# Reading a nanobody interface on a wasp nuclear receptor

A phenylalanine on a helix, near a short strand and several lysines, marks this site on a nuclear receptor domain-containing protein from Vespinae.

Target: MGTGDRLLDILCGVCGDRSSGKHYGIYSCDGCSGFFKRSIHNHREYTCKAQGALKGRCPIDKTHRNQCRACRLAKCFKVKMNKEEEKVD

Starting nanobody: QVQLQESGGGLVQPGGSLRLSCAASGSIASINMLGWYRQPPGKQREWVATILGRSPRIYADSVKGRFAISRDNAKNTVYLQMNDLKPEDTAVYYCNAQDLYLDSWGQGTQVTVSS

Predicted structure:
């Protein structure tokens, strides 16, 4: 990956993967925007299985974002993903 | 700033139920992360449940299916319905409100589950 590619990357506000554009009001990858969409449409309830200090605080990055759906969804709301802002630039 | 005050704690036998309330000093309608934490005796505070926006809810695995979080924006109140209580649920329970730069906590309410 060249230096020029890095300068052009807009990162997903949820997990830090490459963004595919604005979704739900923030730059996000297709994985996180799709996850948010499914979660709010299906009224999902998720559990966090982490123990100890990580309970409710699982790391959310490209390699770990699928390990805890509860923490991934919490991160989506923390960075202000919003159902009412589903627009394409 | 929002101020939070928990109530509804007490002594209950195993298998019993309690409903905790968290009254806010102002509107919670725009707050997207409202939750409950607990601190068992001699342990660190741990997360229990969060309601995200109006609808999605997330829970710690240890309380899944037994606890239910809800909010009533007209009353500026967050609730935690606790069913099938177990001795390991004994803790001080804290209400929390989070926004991008807001992290407000209540003073806590004691829940004791003992036969």
């Amino acid at each position: 990956m060249g230096t020029g590619d890095r300068l052009l990357d807009i990162l997903c506000g949820v997990c830090g993967d490459r963004s595919s554009g604005k979704h739900y009001g923030i730059y996000s990858c297709d994985g996180c925007s799709g996850f948010f969409k499914r979660s709010i449409h299906n009224h999902r309830e998720y559990t966090c299985k982490a123990q100890g200090a990580l309970k409710g605080r699982c790391p959310i990055d490209k390699t770990h974002r699928n390990q805890c759906r509860a923490c991934r969804l919490a991160k989506c709301f923390k960075v202000k993903m919003n159902k009412e802002e589903e627009k394409v630039d | 700033q929002v101020q939070l005050q928990e109530s509804g704690g007490g002594l209950v036998q195993p298998g019993g139920s309690l409903r905790l309330s968290c009254a806010a000093s102002g509107s919670i309608a725009s707050i997207n992360m409202l939750g409950w934490y607990r601190q068992p005796p001699g342990k660190q505070r741990e997360w229990v449940a969060t309601i995200l926006g109006r609808s999605p809810r997330i829970y710690a695995d240890s309380v899944k299916g037994r606890f239910a979080i809800s909010r009533d924006n007209a009353k500026n109140t967050v609730y935690l319905q606790m069913n099938d209580l177990k001795p390991e649920d004994t803790a001080v329970y804290y209400c929390n409100a989070q926004d991008l730069y807001l992290d407000s906590w209540g003073q806590g309410t004691q829940v004791t589950v003992s036969s």

All structures and binding effects here are computed, not measured, and may be mistaken. Numbering runs sequentially along each chain, without an antibody scheme. Mutations are always in the nanobody, and each variant is compared with the template, the best design so far.

Initially, the nanobody's CDR2 loop pairs with the target strand at Tyr46 and Cys48 and, with CDR1, covers the helix bearing Phe77. CDR3 reaches target Lys80, while framework Glu46 and Asp61 form salt bridges with target Lys55 and Lys49.

## 1. p.Gly53Ser + p.Ser55Asn

In CDR2, Gly53 grazes target Phe77 and Ser55 hydrogen-bonds to target His43. Is there any binding penalty?

Result: Yes, a large predicted penalty. No reliable pose emerges, perhaps because this turn needs glycine's flexibility or serine's compact hydroxyl.

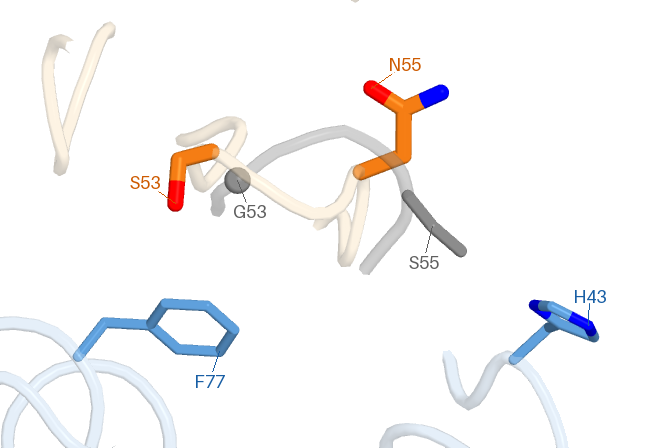
Overlay of p.Gly53Ser + p.Ser55Asn on the template pose near His43 and Phe77, with old side chains gray, new ones orange and target residues blue. Dashes in these pictures mark polar contacts in a single prediction; the discussion ignores those that don't recur across predictions.

## 2. p.Ser55Gly + p.Arg57Gln

Ser55 bonds to target His43, while Arg57 lies against target Glu45 and pairs backbones with Tyr46. What happens to binding?

Result: It likely falls sharply. The pose becomes uncertain, plausibly because glycine lacks the hydroxyl and glutamine offers Glu45 no positive charge.

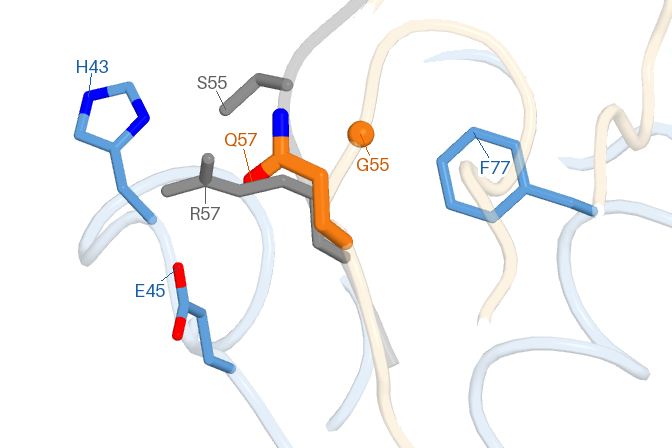
Overlay of p.Ser55Gly + p.Arg57Gln near target His43, Glu45 and Phe77.

## 3. p.Ile58Ala + p.Asp99Gly

CDR2's Ile58 rests on target Tyr46 and Ala70, and CDR3's Asp99 forms a salt bridge with target Lys80. Do these mutations affect binding at all?

Result: Yes, they greatly weaken predicted binding. No placement is convincing. Alanine may leave a hydrophobic gap, though either mutation could be responsible.

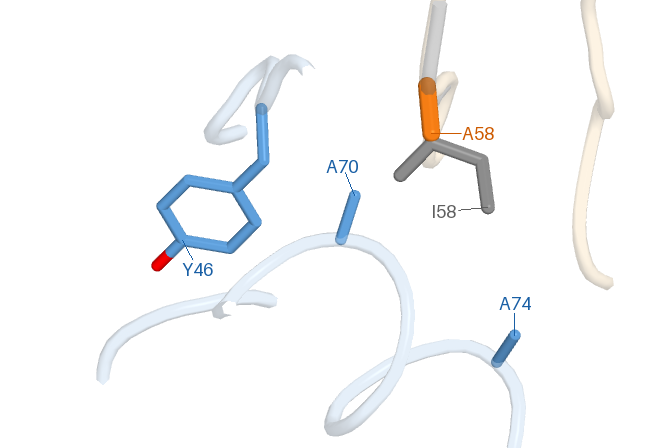
Overlay of p.Ile58Ala near target Tyr46, Ala70 and Ala74.

## 4. p.Arg57Lys + p.Tyr59Phe

Arg57 touches target Glu45 and pairs backbones with Tyr46; Tyr59 pairs with target Tyr46 and Cys48. Is binding increased, decreased or unchanged?

Result: Increased, by prediction, making this the template. Those contacts persist, and Lys57 adds a backbone bond to target Arg44. Longer strand pairing may explain the gain, and the tyrosine hydroxyl seems dispensable.

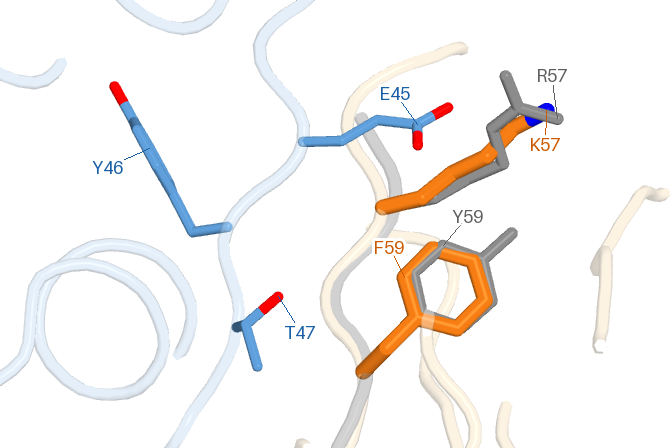
View of p.Arg57Lys + p.Tyr59Phe beside target Glu45, Tyr46 and Thr47.

## 5. p.Ser30Gly + p.Pro56Thr + p.Asp99Asn

CDR1's Ser30 makes no lasting contact, CDR2's Pro56 nestles against target Ile40, Leu73 and Phe77, and Asp99 bridges to target Lys80. Do these changes carry a penalty?

Result: Yes, a heavy computed one. Gly30 remains unengaged, Thr56 keeps only Phe77, and Asn99 loses Lys80. Nanobody Asn32 gains a bond to Phe77's backbone, but Met33 leaves Phe77, Ser55 sits less snugly on His43, and Lys57 releases Arg44, suggesting the loops shift.

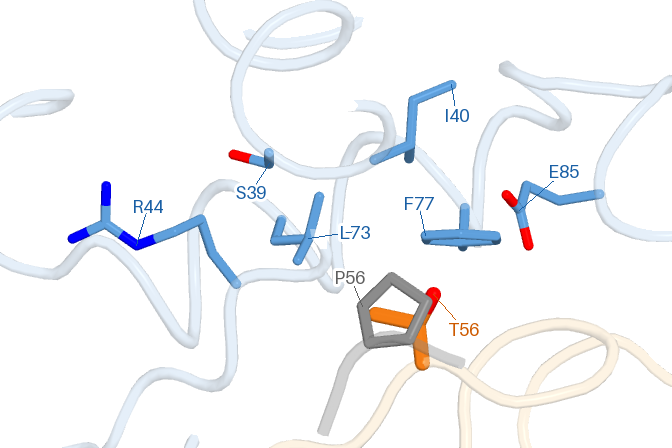
View of p.Pro56Thr among target Ile40, Leu73 and Phe77.

## 6. p.Met33Ala + p.Ser55Gly

CDR1's Met33 leans on target Phe77 and Lys78, and Ser55 bonds to target His43. What becomes of binding?

Result: It likely drops steeply. The nanobody finds no settled position, perhaps because both truncations remove atoms that meet the target.

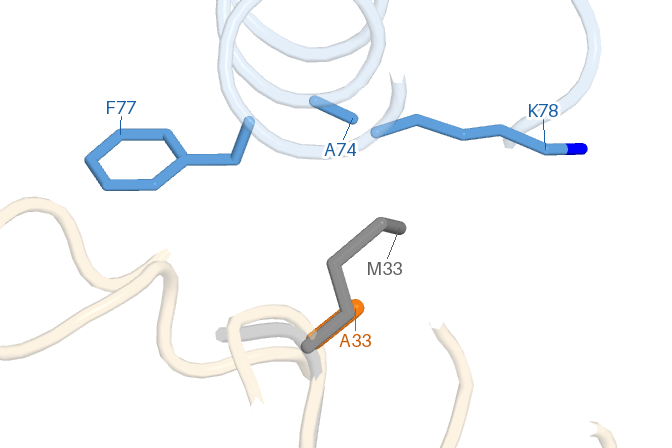
Overlay of p.Met33Ala near target Ala74, Phe77 and Lys78.

## 7. p.Gly53Ser + p.Lys57Arg

Gly53 brushes target Phe77; Lys57 touches target Glu45 and pairs with Arg44 and Tyr46. Does this pair do anything to binding?

Result: Yes, it is predicted to weaken it severely, leaving the pose unresolved. Arginine already fitted in the starting design, so suspicion falls on Ser53.

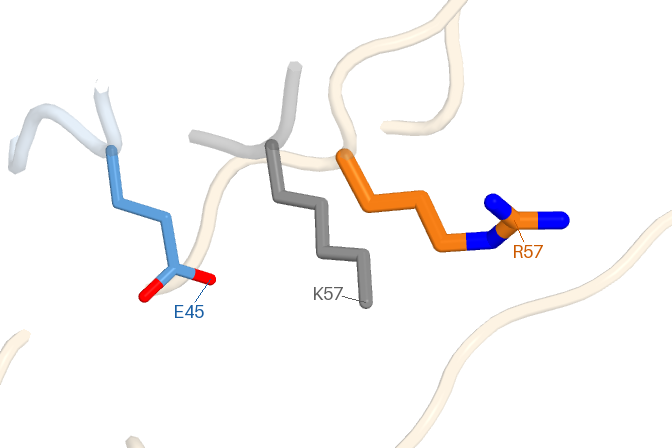
View of p.Lys57Arg beside target Glu45.

## 8. p.Ile58Tyr + p.Asp99Asn

Ile58 sits against target Tyr46, Ala70 and Ala74, and Asp99 bridges to target Lys80. Would you classify binding as increased, decreased or unchanged?

Result: Greatly decreased in the model, with no trustworthy pose. Tyrosine may be too bulky between strand and helix, although Asn99's effect cannot be separated.

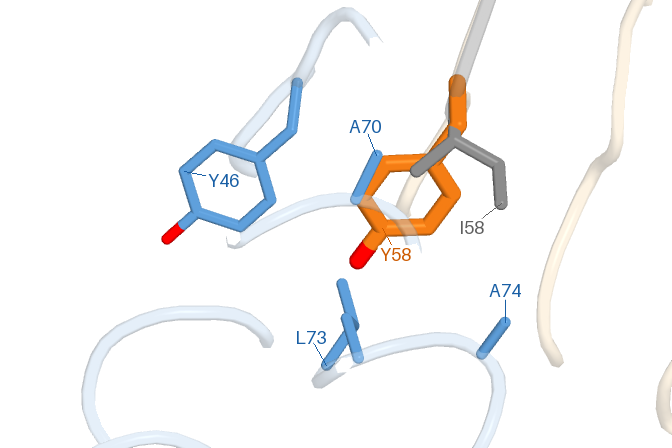
Overlay of p.Ile58Tyr near target Tyr46, Ala70 and Ala74.

## 9. p.Lys57Tyr + p.Phe59Trp

Lys57 touches target Glu45, and together with Phe59 it pairs backbones with target Arg44, Tyr46 and Cys48. Is there a cost to binding?

Result: Yes, a large expected cost. Docking becomes unreliable; the bigger rings may disturb the pairing, and the positive charge beside Glu45 disappears.

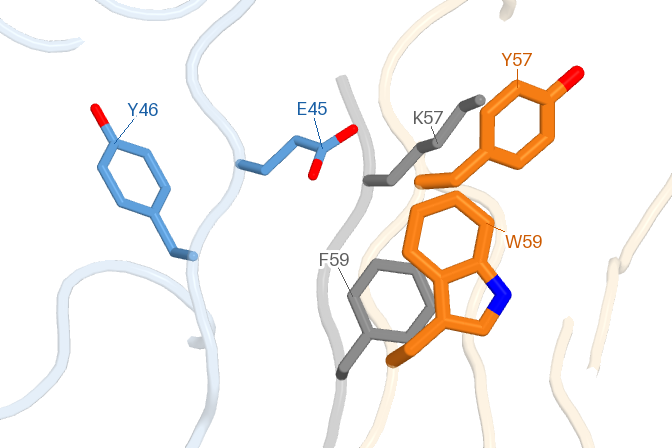
View of p.Lys57Tyr + p.Phe59Trp beside target Glu45 and Tyr46.

## 10. p.Gly53Leu + p.Ser55Lys + p.Leu100Ser

Gly53 skims target Phe77, Ser55 bonds to target His43, and CDR3's Leu100 rests on target Lys80. What happens to binding here?

Result: It likely goes far down, without a dependable pose. Two long side chains may overcrowd the CDR2 turn.

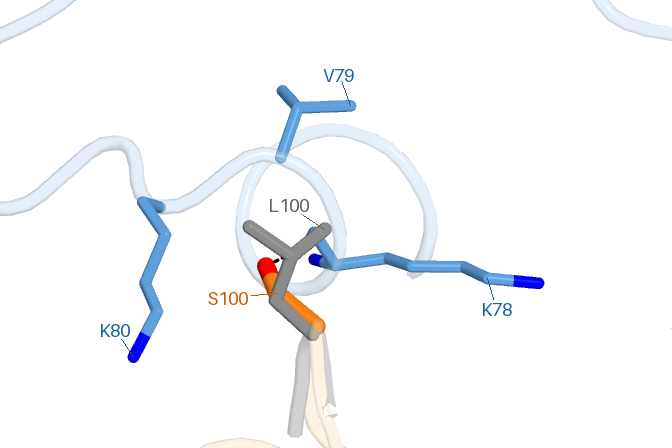
View of p.Leu100Ser near target Lys78, Val79 and Lys80.

## 11. p.Met33Phe + p.Gly53Val + p.Phe59Gln

Met33 contacts target Phe77 and Lys78, Gly53 grazes Phe77, and Phe59 pairs with the target strand. Does binding change at all?

Result: Yes, modelled binding weakens greatly, and no clear arrangement remains. Crowding around Phe77 is one possible cause among these changes.

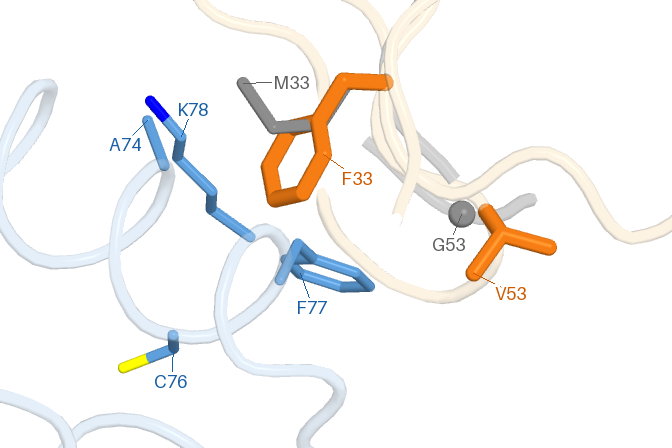
Overlay of p.Met33Phe + p.Gly53Val near target Ala74, Phe77 and Lys78.

## 12. p.Lys57Arg + p.Asp99Phe + p.Leu100Gln

Lys57 lies along target Arg44, Glu45 and Tyr46. Asp99 bridges to target Lys80, which Leu100 also touches. Is binding increased, decreased or unchanged?

Result: Increased, as computed, and this becomes the template. Arg57 keeps the strand contacts, Phe99 has no stable partner, and Gln100 only brushes Lys80. These contacts do not explain the gain, but the Lys80 salt bridge appears dispensable.

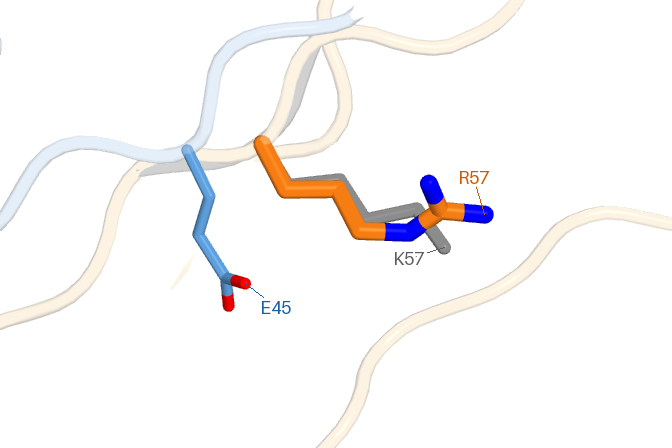
View of p.Lys57Arg beside target Glu45.

## 13. p.Ser55Tyr + p.Gln100Asp

Ser55 bonds to target His43, and Gln100 lightly meets target Lys80. Is there any binding penalty?

Result: Yes, a severe predicted penalty, with the pose in doubt. Aspartate could complement Lys80, so tyrosine's bulk seems the likelier cause.

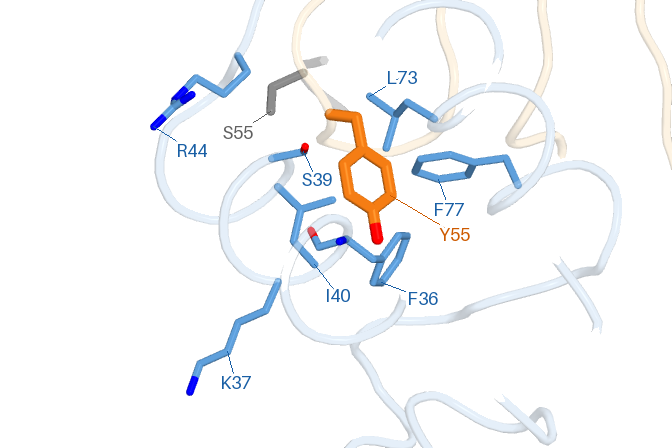
Overlay of p.Ser55Tyr near target Ser39, Ile40, Arg44 and Phe77.

## 14. p.Ser55Thr + p.Arg57Pro

Ser55 bonds to target His43; Arg57 touches target Glu45 and pairs with Arg44 and Tyr46. How does binding respond?

Result: It likely plunges, and no credible pose appears. Threonine keeps a hydroxyl, but proline lacks the backbone NH used in strand pairing, which may be decisive.

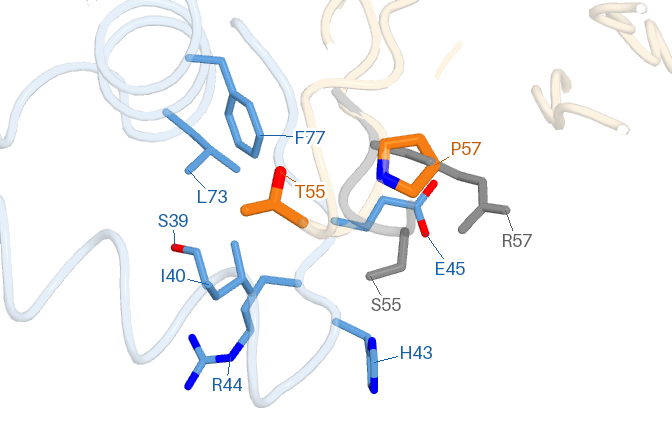
Overlay of p.Ser55Thr + p.Arg57Pro near target His43, Arg44 and Glu45.

## 15. p.Arg54Asp + p.Pro56Ala

In CDR2, Arg54 has no lasting partner, while Pro56 rests on target Ile40 and Leu73. Do these mutations do anything to binding?

Result: Yes, they strengthen predicted binding, giving a new template. Asp54 forms a salt bridge with target Lys83, and Ala56 grazes target Ser39, Arg44 and Leu73. The charge reversal plausibly suits this basic patch, though it is not tested alone.

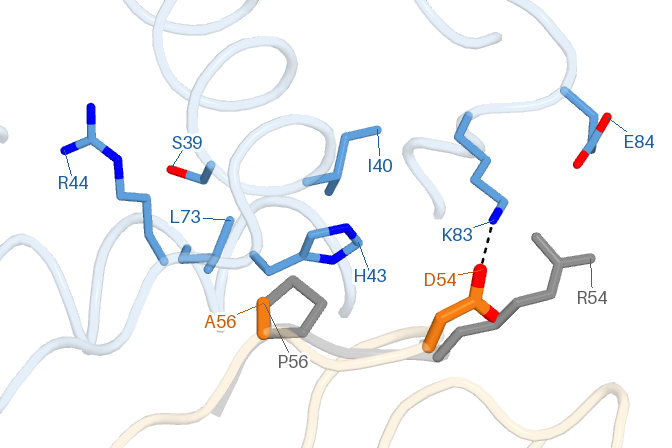
View of p.Arg54Asp + p.Pro56Ala near target Ser39, Arg44, Leu73 and Lys83.

## 16. p.Leu52Val + p.Ile58Trp

CDR2's Leu52 covers target Leu73, Ala74 and Phe77, and Ile58 contacts target Tyr46 and Ala70. Is binding increased, decreased or unchanged?

Result: Sharply decreased, by prediction, with no secure placement. Valine may fall short of the helix while tryptophan overfills its space.

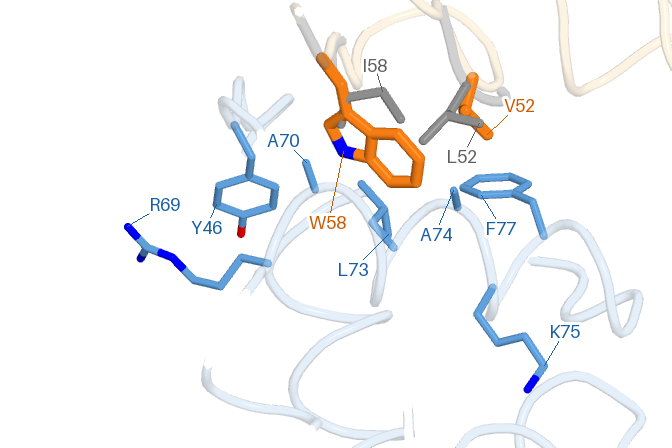
Overlay of p.Leu52Val + p.Ile58Trp near target Tyr46, Ala70, Leu73 and Phe77.

## 17. p.Asp54Glu + p.Arg57Tyr

Asp54 bridges to target Lys83; Arg57 now bridges to target Glu45 while pairing with Arg44 and Tyr46. Does binding pay a penalty?

Result: Yes, a large computed one, and the pose is indeterminate. Glutamate preserves its position's charge whereas tyrosine does not, making Tyr57 the stronger suspect.

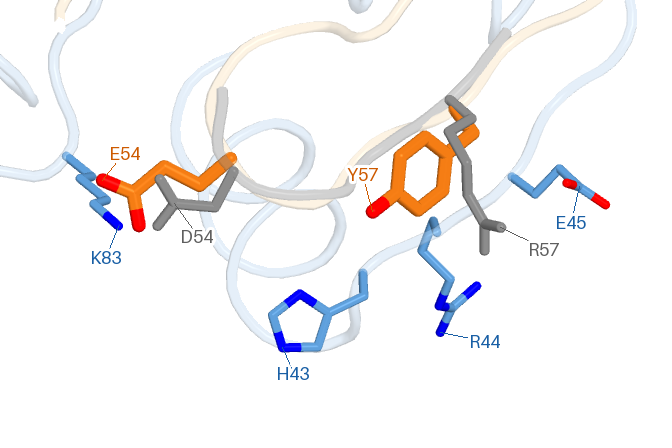
Overlay of p.Asp54Glu + p.Arg57Tyr near target Arg44, Glu45 and Lys83.

## What the target wants

Variant 15 is the best overall, with a confidently modelled interface and far better predicted binding than the start. It carries p.Arg54Asp + p.Pro56Ala + p.Tyr59Phe + p.Asp99Phe + p.Leu100Gln.

Final nanobody: QVQLQESGGGLVQPGGSLRLSCAASGSIASINMLGWYRQPPGKQREWVATILGDSARIFADSVKGRFAISRDNAKNTVYLQMNDLKPEDTAVYYCNAQFQYLDSWGQGTQVTVSS

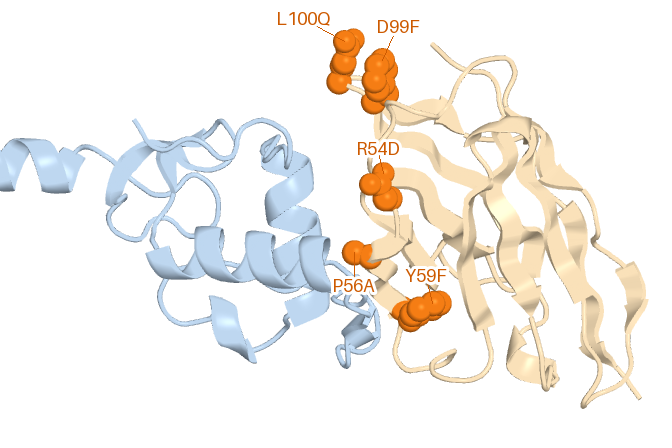
The final complex, with the target pale blue, the nanobody pale orange and side chains differing from the start as orange spheres.

Because mutations always come in groups, single-position preferences are inferences. The predictions favor a CDR2 strand paired with target Arg44, Tyr46 and Cys48, with arginine or lysine at nanobody position 57 beside target Glu45 and phenylalanine at 59. They favor medium-sized hydrophobic Met33, Leu52 and Ile58 against the target helix, and a compact turn with Gly53, Ser55 bonded to target His43, and Ala56.

Acidic nanobody residues complement the lysine rim: Asp54 meets Lys83, while the unmutated Glu46 and Asp61 meet Lys55 and Lys49. Framework Trp47, also unmutated, covers target Cys48, Lys55 and Gly56. CDR3 needs no salt bridge to Lys80.

The predictions argue against replacing Gly53 or Ser55, putting uncharged residues at 57, or markedly shrinking or enlarging the side chains at 33 and 58.